Mutations in a nanobody against an N-acetylserotonin O-methyltransferase-like protein

The nanobody covers a helix rich in charged residues, a hydrophobic patch and an exposed strand edge on its target, N-acetylserotonin O-methyltransferase-like protein isoform X2 from Apocrita. All structures and binding effects here are predictions, not experimental findings.

Target sequence: MLESTVQVLASGRTILASGSPRRQDIMRHLRINAEVVPSLYDEKLDRSKYKGHGEYVQDIAKYKVHEVYERLKGDLVPPSLIIGGDTMVTMGDVIYGKPRSEVEAFQMLSSLANKQHIVYTGVCLKTPKSELQFYEAAKVKFGDISEKQIREYIKTGIKQEATVFRV

Starting nanobody: EVQLVESGGGLVQPGGSLRLSCAASGGTSSLYAAGWFRQAPGKEREFVAAIDPEIFSLAYADSVKGRFTISADNSKNTAYLQMNSLKPEDTAVYYCAKKLLRLFYDWGQGTLVTVSS

Predicted complex (target, then binder):
Amino acid sequence: MLESTVQVLASGRTILASGSPRRQDIMRHLRINAEVVPSLYDEKLDRSKYKGHGEYVQDIAKYKVHEVYERLKGDLVPPSLIIGGDTMVTMGDVIYGKPRSEVEAFQMLSSLANKQHIVYTGVCLKTPKSELQFYEAAKVKFGDISEKQIREYIKTGIKQEATVFRV
Amino acid sequence: EVQLVESGGGLVQPGGSLRLSCAASGGTSSLYAAGWFRQAPGKEREFVAAIDPEIFSLAYADSVKGRFTISADNSKNTAYLQMNSLKPEDTAVYYCAKKLLRLFYDWGQGTLVTVSS
Repeated sequence: MLESTVQVLASGRTILASGSPRRQDIMRHLRINAEVVPSLYDEKLDRSKYKGHGEYVQDIAKYKVHEVYERLKGDLVPPSLIIGGDTMVTMGDVIYGKPRSEVEAFQMLSSLANKQHIVYTGVCLKTPKSELQFYEAAKVKFGDISEKQIREYIKTGIKQEATVFRV
Repeated sequence: EVQLVESGGGLVQPGGSLRLSCAASGGTSSLYAAGWFRQAPGKEREFVAAIDPEIFSLAYADSVKGRFTISADNSKNTAYLQMNSLKPEDTAVYYCAKKLLRLFYDWGQGTLVTVSS
């Protein structure tokens, strides 16, 4: 149902306000022909103003979309739909950001090993006249793996910048 | 169009090891998340393992925990399944697929693994 609605809305000039390979694959799977315009929004939104992670991440998605809309609304053919999203990995009150080093990556993955964590995904859909935002939460598990397997995983992820840019 | 090609299958004795590879090409060609499934003759396709590094997701079927390890090498756009301590019941055609959250798509053609004494 939501997929069909988004496909109808995407009949005009459609923008994906994200450079994420994951979100680009979502567009392809939904058969949405979207022009990629990465958002320049600086994620300085105060987390303490929000009751939960879901409300926080959907507003980040909203502001990413708004930044792109403001840049493009004056075009000769302005966007008819802008799609944005944001993804946040959490455990309890802790938000897991992009690791800045191999040491930090190892500490993060070791703390998640054999435990459940929650991934929040915020989404914003904007047309010139209306806007929809929502979030989804999913329980995920980083499986029981050895220290050697964690270190090998980190080596692969650090060598590929796209992997490091997640979250 | 993303194309996934599995390799590394073959005949192995019980207790042996094999490493399967799943290489992606075409389209965006990024293999940021992947899963392995298998199908034994006369049975339905069943989940084996999946990895999604962006959300720190790593999962195994109970039947393979401790014996199989899924991994990825993003520099080669390839996912792997290391299979140790193989049993005759692991005999199946193994398929890889691209993963988007709980959705699996762009399936490969499969590689046969036979475990027999």

Numbering is sequential along each chain, with no antibody scheme. At the start, the binder's CDR1 and CDR3 meet the helix bearing target Arg22, Asp25 and Ile26. CDR2 reaches from Arg22 across the hydrophobic patch to the strand at target Lys141 to Gly143.

Mutating the binder's phenylalanine 56 to glutamate, in CDR2, puts it far behind the starting design in the prediction. The ring lies against target Val89, Met108, Leu109 and Leu112, with a backbone hydrogen bond to His117. The mutant cannot be placed reliably, probably because burying a charge among those side chains is costly.

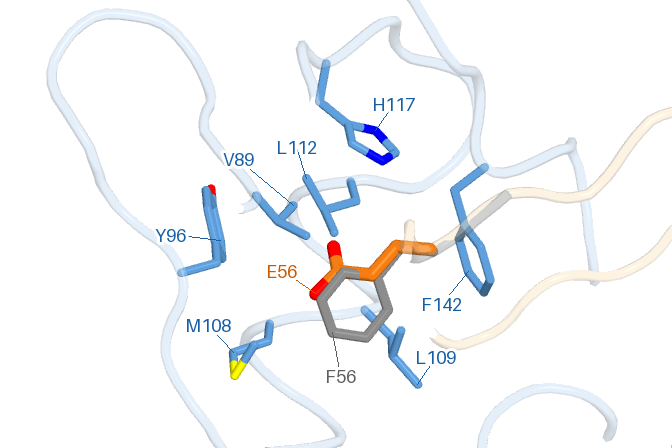
Phenylalanine 56 (old side chain, gray) to glutamate (new, orange), overlaid on the earlier pose near Val89, Leu109 and Leu112 (target, blue). These views use one predicted model apiece and draw its polar contacts as dashes; only those that persist from model to model count as bonds in the text.

Aspartate 52 to tryptophan, also in CDR2, comes out behind. The aspartate forms a salt bridge with target Arg22, which a bulky neutral ring cannot replace. That loss may explain why the mutant's binding geometry is uncertain.

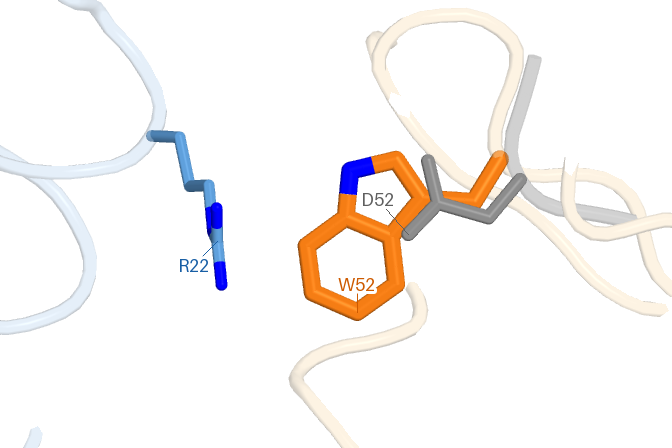
Aspartate 52 to tryptophan, beside target Arg22.

With phenylalanine 56 changed to lysine, the design falls behind and has no dependable pose. Neither charge substitutes for the ring, suggesting that the patch around target Leu109 needs a nonpolar partner.

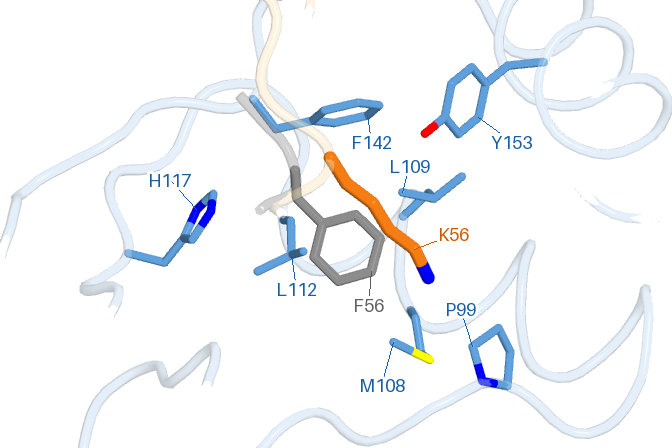
Phenylalanine 56 to lysine, overlaid on the earlier pose near target Met108, Leu109 and Leu112.

A mutant combining tyrosine 32 to tryptophan, leucine 58 to glutamine and lysine 98 to tyrosine lands far behind. Originally, Tyr32 in CDR1 hydrogen bonds to target Asp25, and Lys98 in CDR3 pairs with the same acid. Leu58 in CDR2 bonds backbone to backbone with target Lys141 and Gly143 while resting on Phe142 and Ile145. The mutant's placement is unclear, and no single mutation can be blamed.

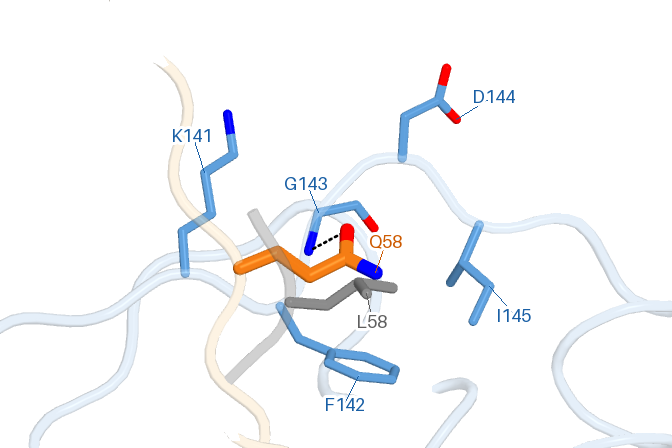
Leucine 58 to glutamine, along target Lys141 to Ile145.

Leucine 100 to valine, in CDR3, comes out ahead in the prediction and is carried forward as the best design so far. Leucine contacts target Arg22 and Ile26, whereas valine sits against Asp25 and Ile26. Binder Leu101 now reaches Ile26 too, and binder Phe56 meets target Phe165. The shorter side chain may let the loop settle closer to the helix.

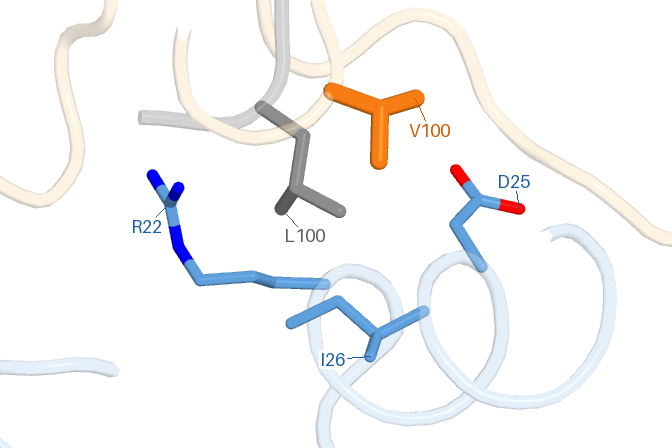
Leucine 100 to valine, with target Arg22, Asp25 and Ile26.

Changing serine 57 to glycine in CDR2 leaves the mutant behind that design. Either residue only grazes target Val140 and Lys141. Binder Ile55 gains contact with Val140 while binder Phe56 loses target Phe165, but these shifts do not clearly explain the result.

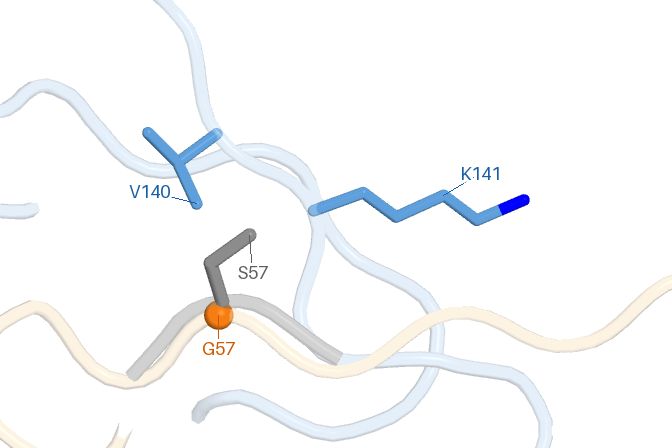
Serine 57 to glycine, beside target Val140 and Lys141.

Together, tyrosine 32 to aspartate, leucine 58 to proline and tyrosine 105 to valine come out far behind. Beforehand, binder Tyr32 covers target Pro21, Arg22 and Asp25, and Tyr105 in CDR3 leans on target His29. No reliable pose emerges for the mutant. Proline lacks a backbone amide hydrogen, so it could disrupt the pairing of position 58 with the target strand.

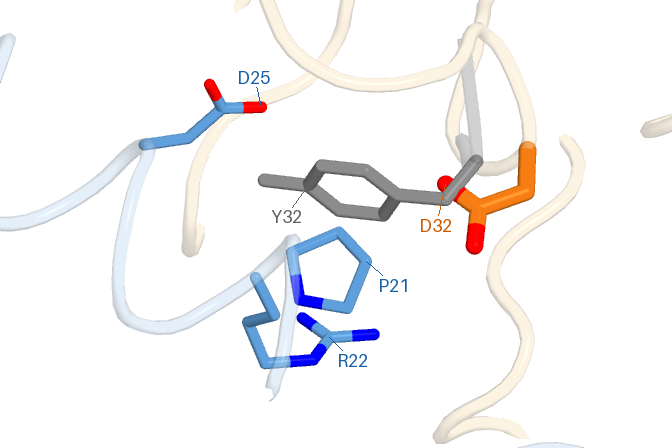
Tyrosine 32 to aspartate, overlaid on the earlier pose near target Pro21, Arg22 and Asp25.

Isoleucine 55 to alanine, in CDR2, falls far behind in the prediction. Isoleucine rests on target Val119 and makes a backbone hydrogen bond to His117, while the mutant has no well-defined placement. Alanine could still form that bond, so the missing hydrophobic bulk is the likelier cause.

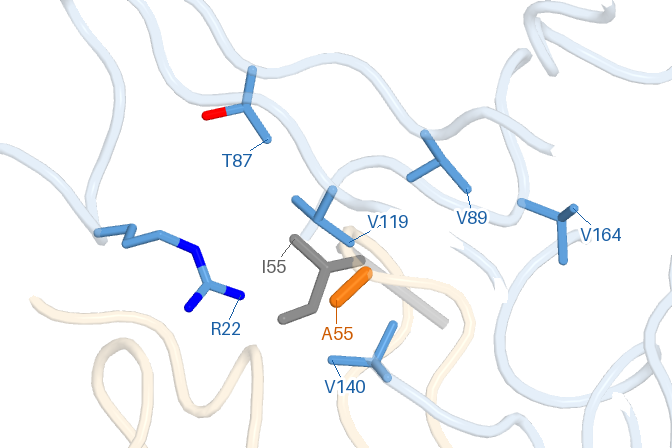
Isoleucine 55 to alanine, among target Val89, Val119 and Val140.

Serine 29 to isoleucine, tyrosine 32 to aspartate and tyrosine 105 to valine together finish about level with the best design so far and are not kept. Both CDR1 positions lose their hydrogen bonds to target Asp25, while Val105 still touches target His29. Binder Ile55 gains target Val140, and binder Lys98 no longer sits near the like charge of target Arg28, which may offset the losses. Since the mutations at 32 and 105 are tolerated here, proline 58 becomes the main suspect in the earlier combination.

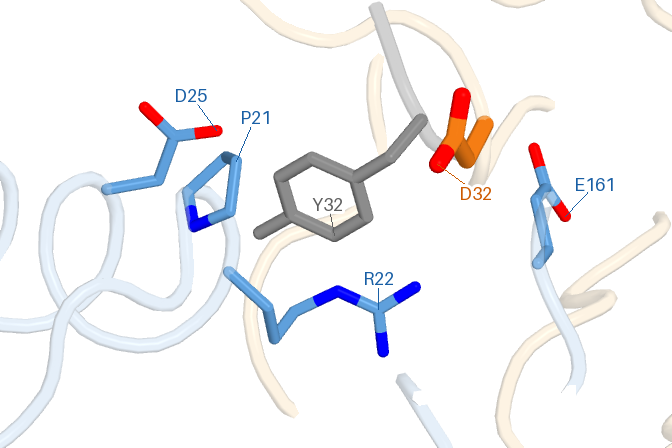
Tyrosine 32 to aspartate, with target Pro21, Arg22 and Asp25.

Serine 57 to methionine leaves the prediction about unchanged, and serine stays. Methionine lies against target Val140, which serine only brushes, but the added contact brings no evident benefit.

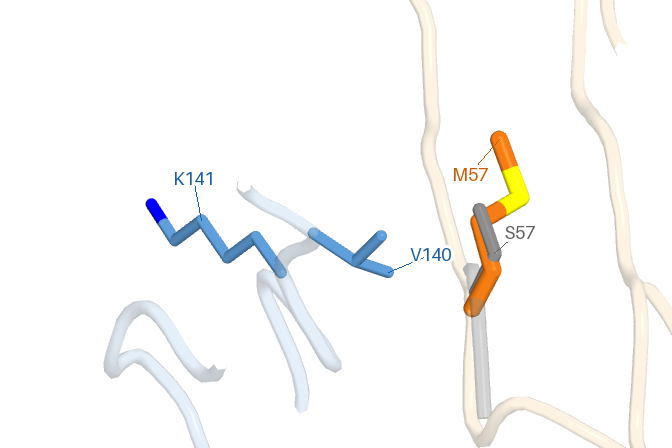
Serine 57 to methionine, beside target Val140 and Lys141.

The mutant with isoleucine 55 to leucine, leucine 103 to valine and tyrosine 105 to alanine comes out ahead, and all three are carried forward. Leu55 keeps the contacts with target Val119 and His117 and also reaches Arg22. In CDR3, position 103 goes from no steady contact to skimming target His29, position 105 lets go of that histidine, and Arg102 gains a salt bridge to target Glu136. The new packing or the salt bridge could be responsible, but the mutations' contributions cannot be separated.

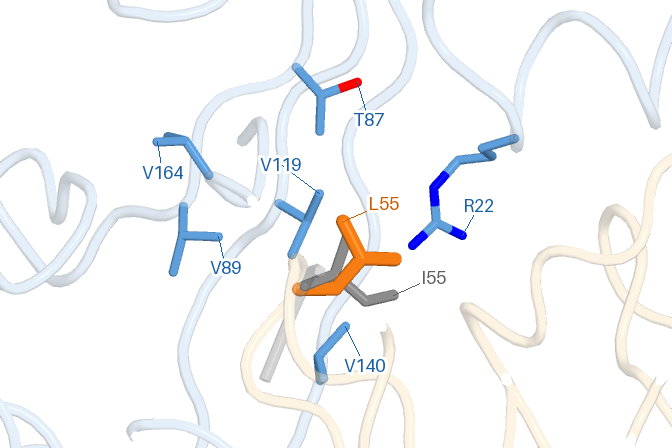
Isoleucine 55 to leucine, among target Arg22, Val89 and Val119.

On this new background, tyrosine 32 to arginine comes out behind. Arginine retains contact with target Pro21 but gives up Arg22 and Asp25, including the hydrogen bond. Nearby, binder Ser30 loses Pro21, and binder Thr28 gains a hydrogen bond to target Arg28. Aspartate 32 also sheds contacts yet is tolerated in one combination, so a positive charge near target Arg22 may be the added problem.

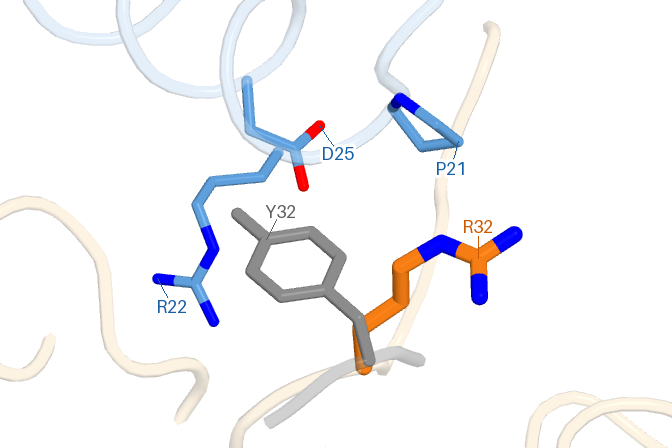
Tyrosine 32 to arginine, with target Pro21, Arg22 and Asp25.

The prediction puts leucine 58 to phenylalanine behind the best design so far. The ring touches target Leu109, Phe142 and Tyr153, but the backbone bonds to Lys141 and Gly143 disappear, as does binder Arg102's salt bridge. The larger side chain probably pushes the loop off the strand edge, and new framework contacts with target Tyr153 do not compensate.

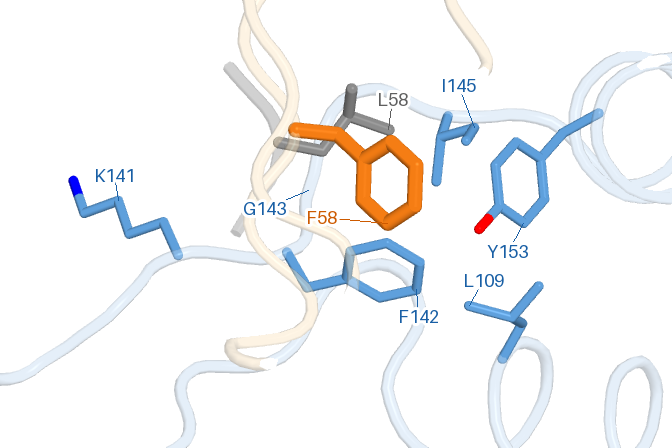
Leucine 58 to phenylalanine, among target Leu109, Phe142 and Tyr153.

Leucine 58 to isoleucine ends up behind as well. It keeps target Phe142 and trades Ile145 for Tyr153, again losing the backbone pairing. These side chains are the same size, so shape appears to matter for aligning the strands.

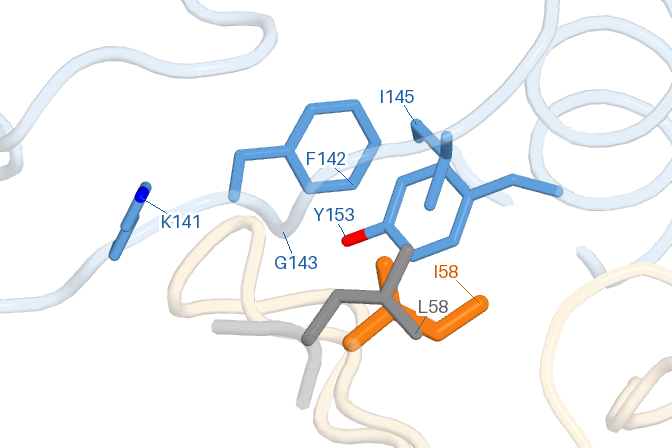
Leucine 58 to isoleucine, with target Phe142, Ile145 and Tyr153.

Changing proline 53 to leucine in CDR2 moves the design ahead, making it the best design so far. By this stage the proline has only glancing contact with target Tyr153 and Phe165. Leucine packs against Tyr153, and its longer nonpolar reach plausibly accounts for the gain.

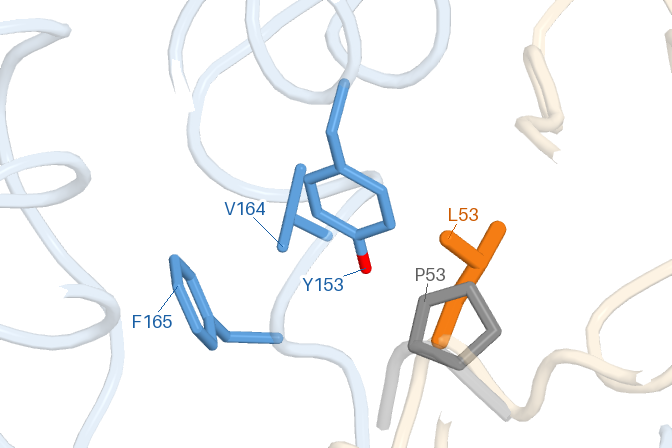
Proline 53 to leucine, near target Tyr153, Val164 and Phe165.

Glutamate 54 to glutamine, serine 57 to glutamate and leucine 58 to tyrosine, made together in CDR2, come out far behind. Gln54 replaces a salt bridge to target Arg22 with a hydrogen bond and pairs with the backbone of target Thr163, while Glu57 makes little contact. Tyr58 keeps the backbone bond to target Gly143 but loses Lys141. The nanobody shifts, its Phe56 leaving target Val89 and His117 for Ile145 and Tyr153. That displacement may explain the result, though it cannot be traced to one mutation.

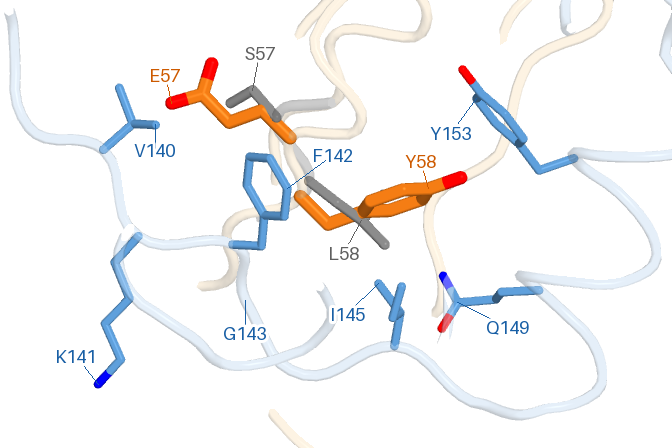
Leucine 58 to tyrosine and serine 57 to glutamate, near target Val140 to Gly143 and Ile145.

Serine 57 to glycine, repeated on the current design, comes out about even and is not adopted. Contact with target Val140 and Lys141 stays marginal, with a light touch on Phe142 added. The contacts do not establish why glycine is better tolerated now.

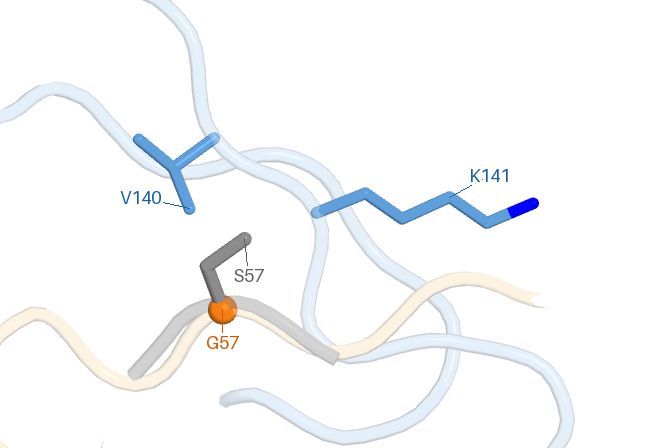
Serine 57 to glycine, with target Val140 and Lys141.

The best design overall carries proline 53 to leucine, isoleucine 55 to leucine, leucine 100 to valine, leucine 103 to valine and tyrosine 105 to alanine. It comes out far ahead of the start in the prediction, with a confidently modelled interface.

Final nanobody: EVQLVESGGGLVQPGGSLRLSCAASGGTSSLYAAGWFRQAPGKEREFVAAIDLELFSLAYADSVKGRFTISADNSKNTAYLQMNSLKPEDTAVYYCAKKVLRVFADWGQGTLVTVSS

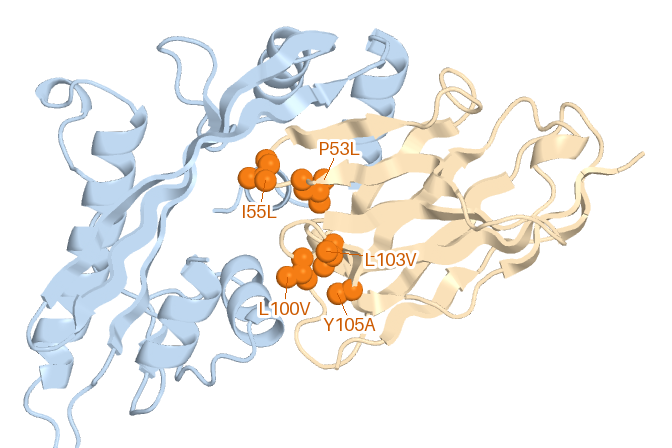
The final complex, with the target pale blue, the binder pale orange and the mutated side chains as orange spheres.

Against this target, the predictions favor an interface carried by the binder's CDR2: leucine at 53 against target Tyr153, a large aliphatic residue at 55 against target Val119, phenylalanine at 56 in the hydrophobic patch, and leucine at 58 to preserve backbone pairing with the strand edge. At the charged helix, they favor keeping acids at binder positions 52 and 54 opposite target Arg22, with more direct evidence for 52, and a compact valine at 100 against target Ile26. Binder Lys98 pairs with target Asp25 but is untested alone, position 105 can be small, and no substitution tried at 57 helps. The changes to avoid are charge at 56, alanine at 55, replacement of leucine 58, tryptophan at 52 and arginine at 32.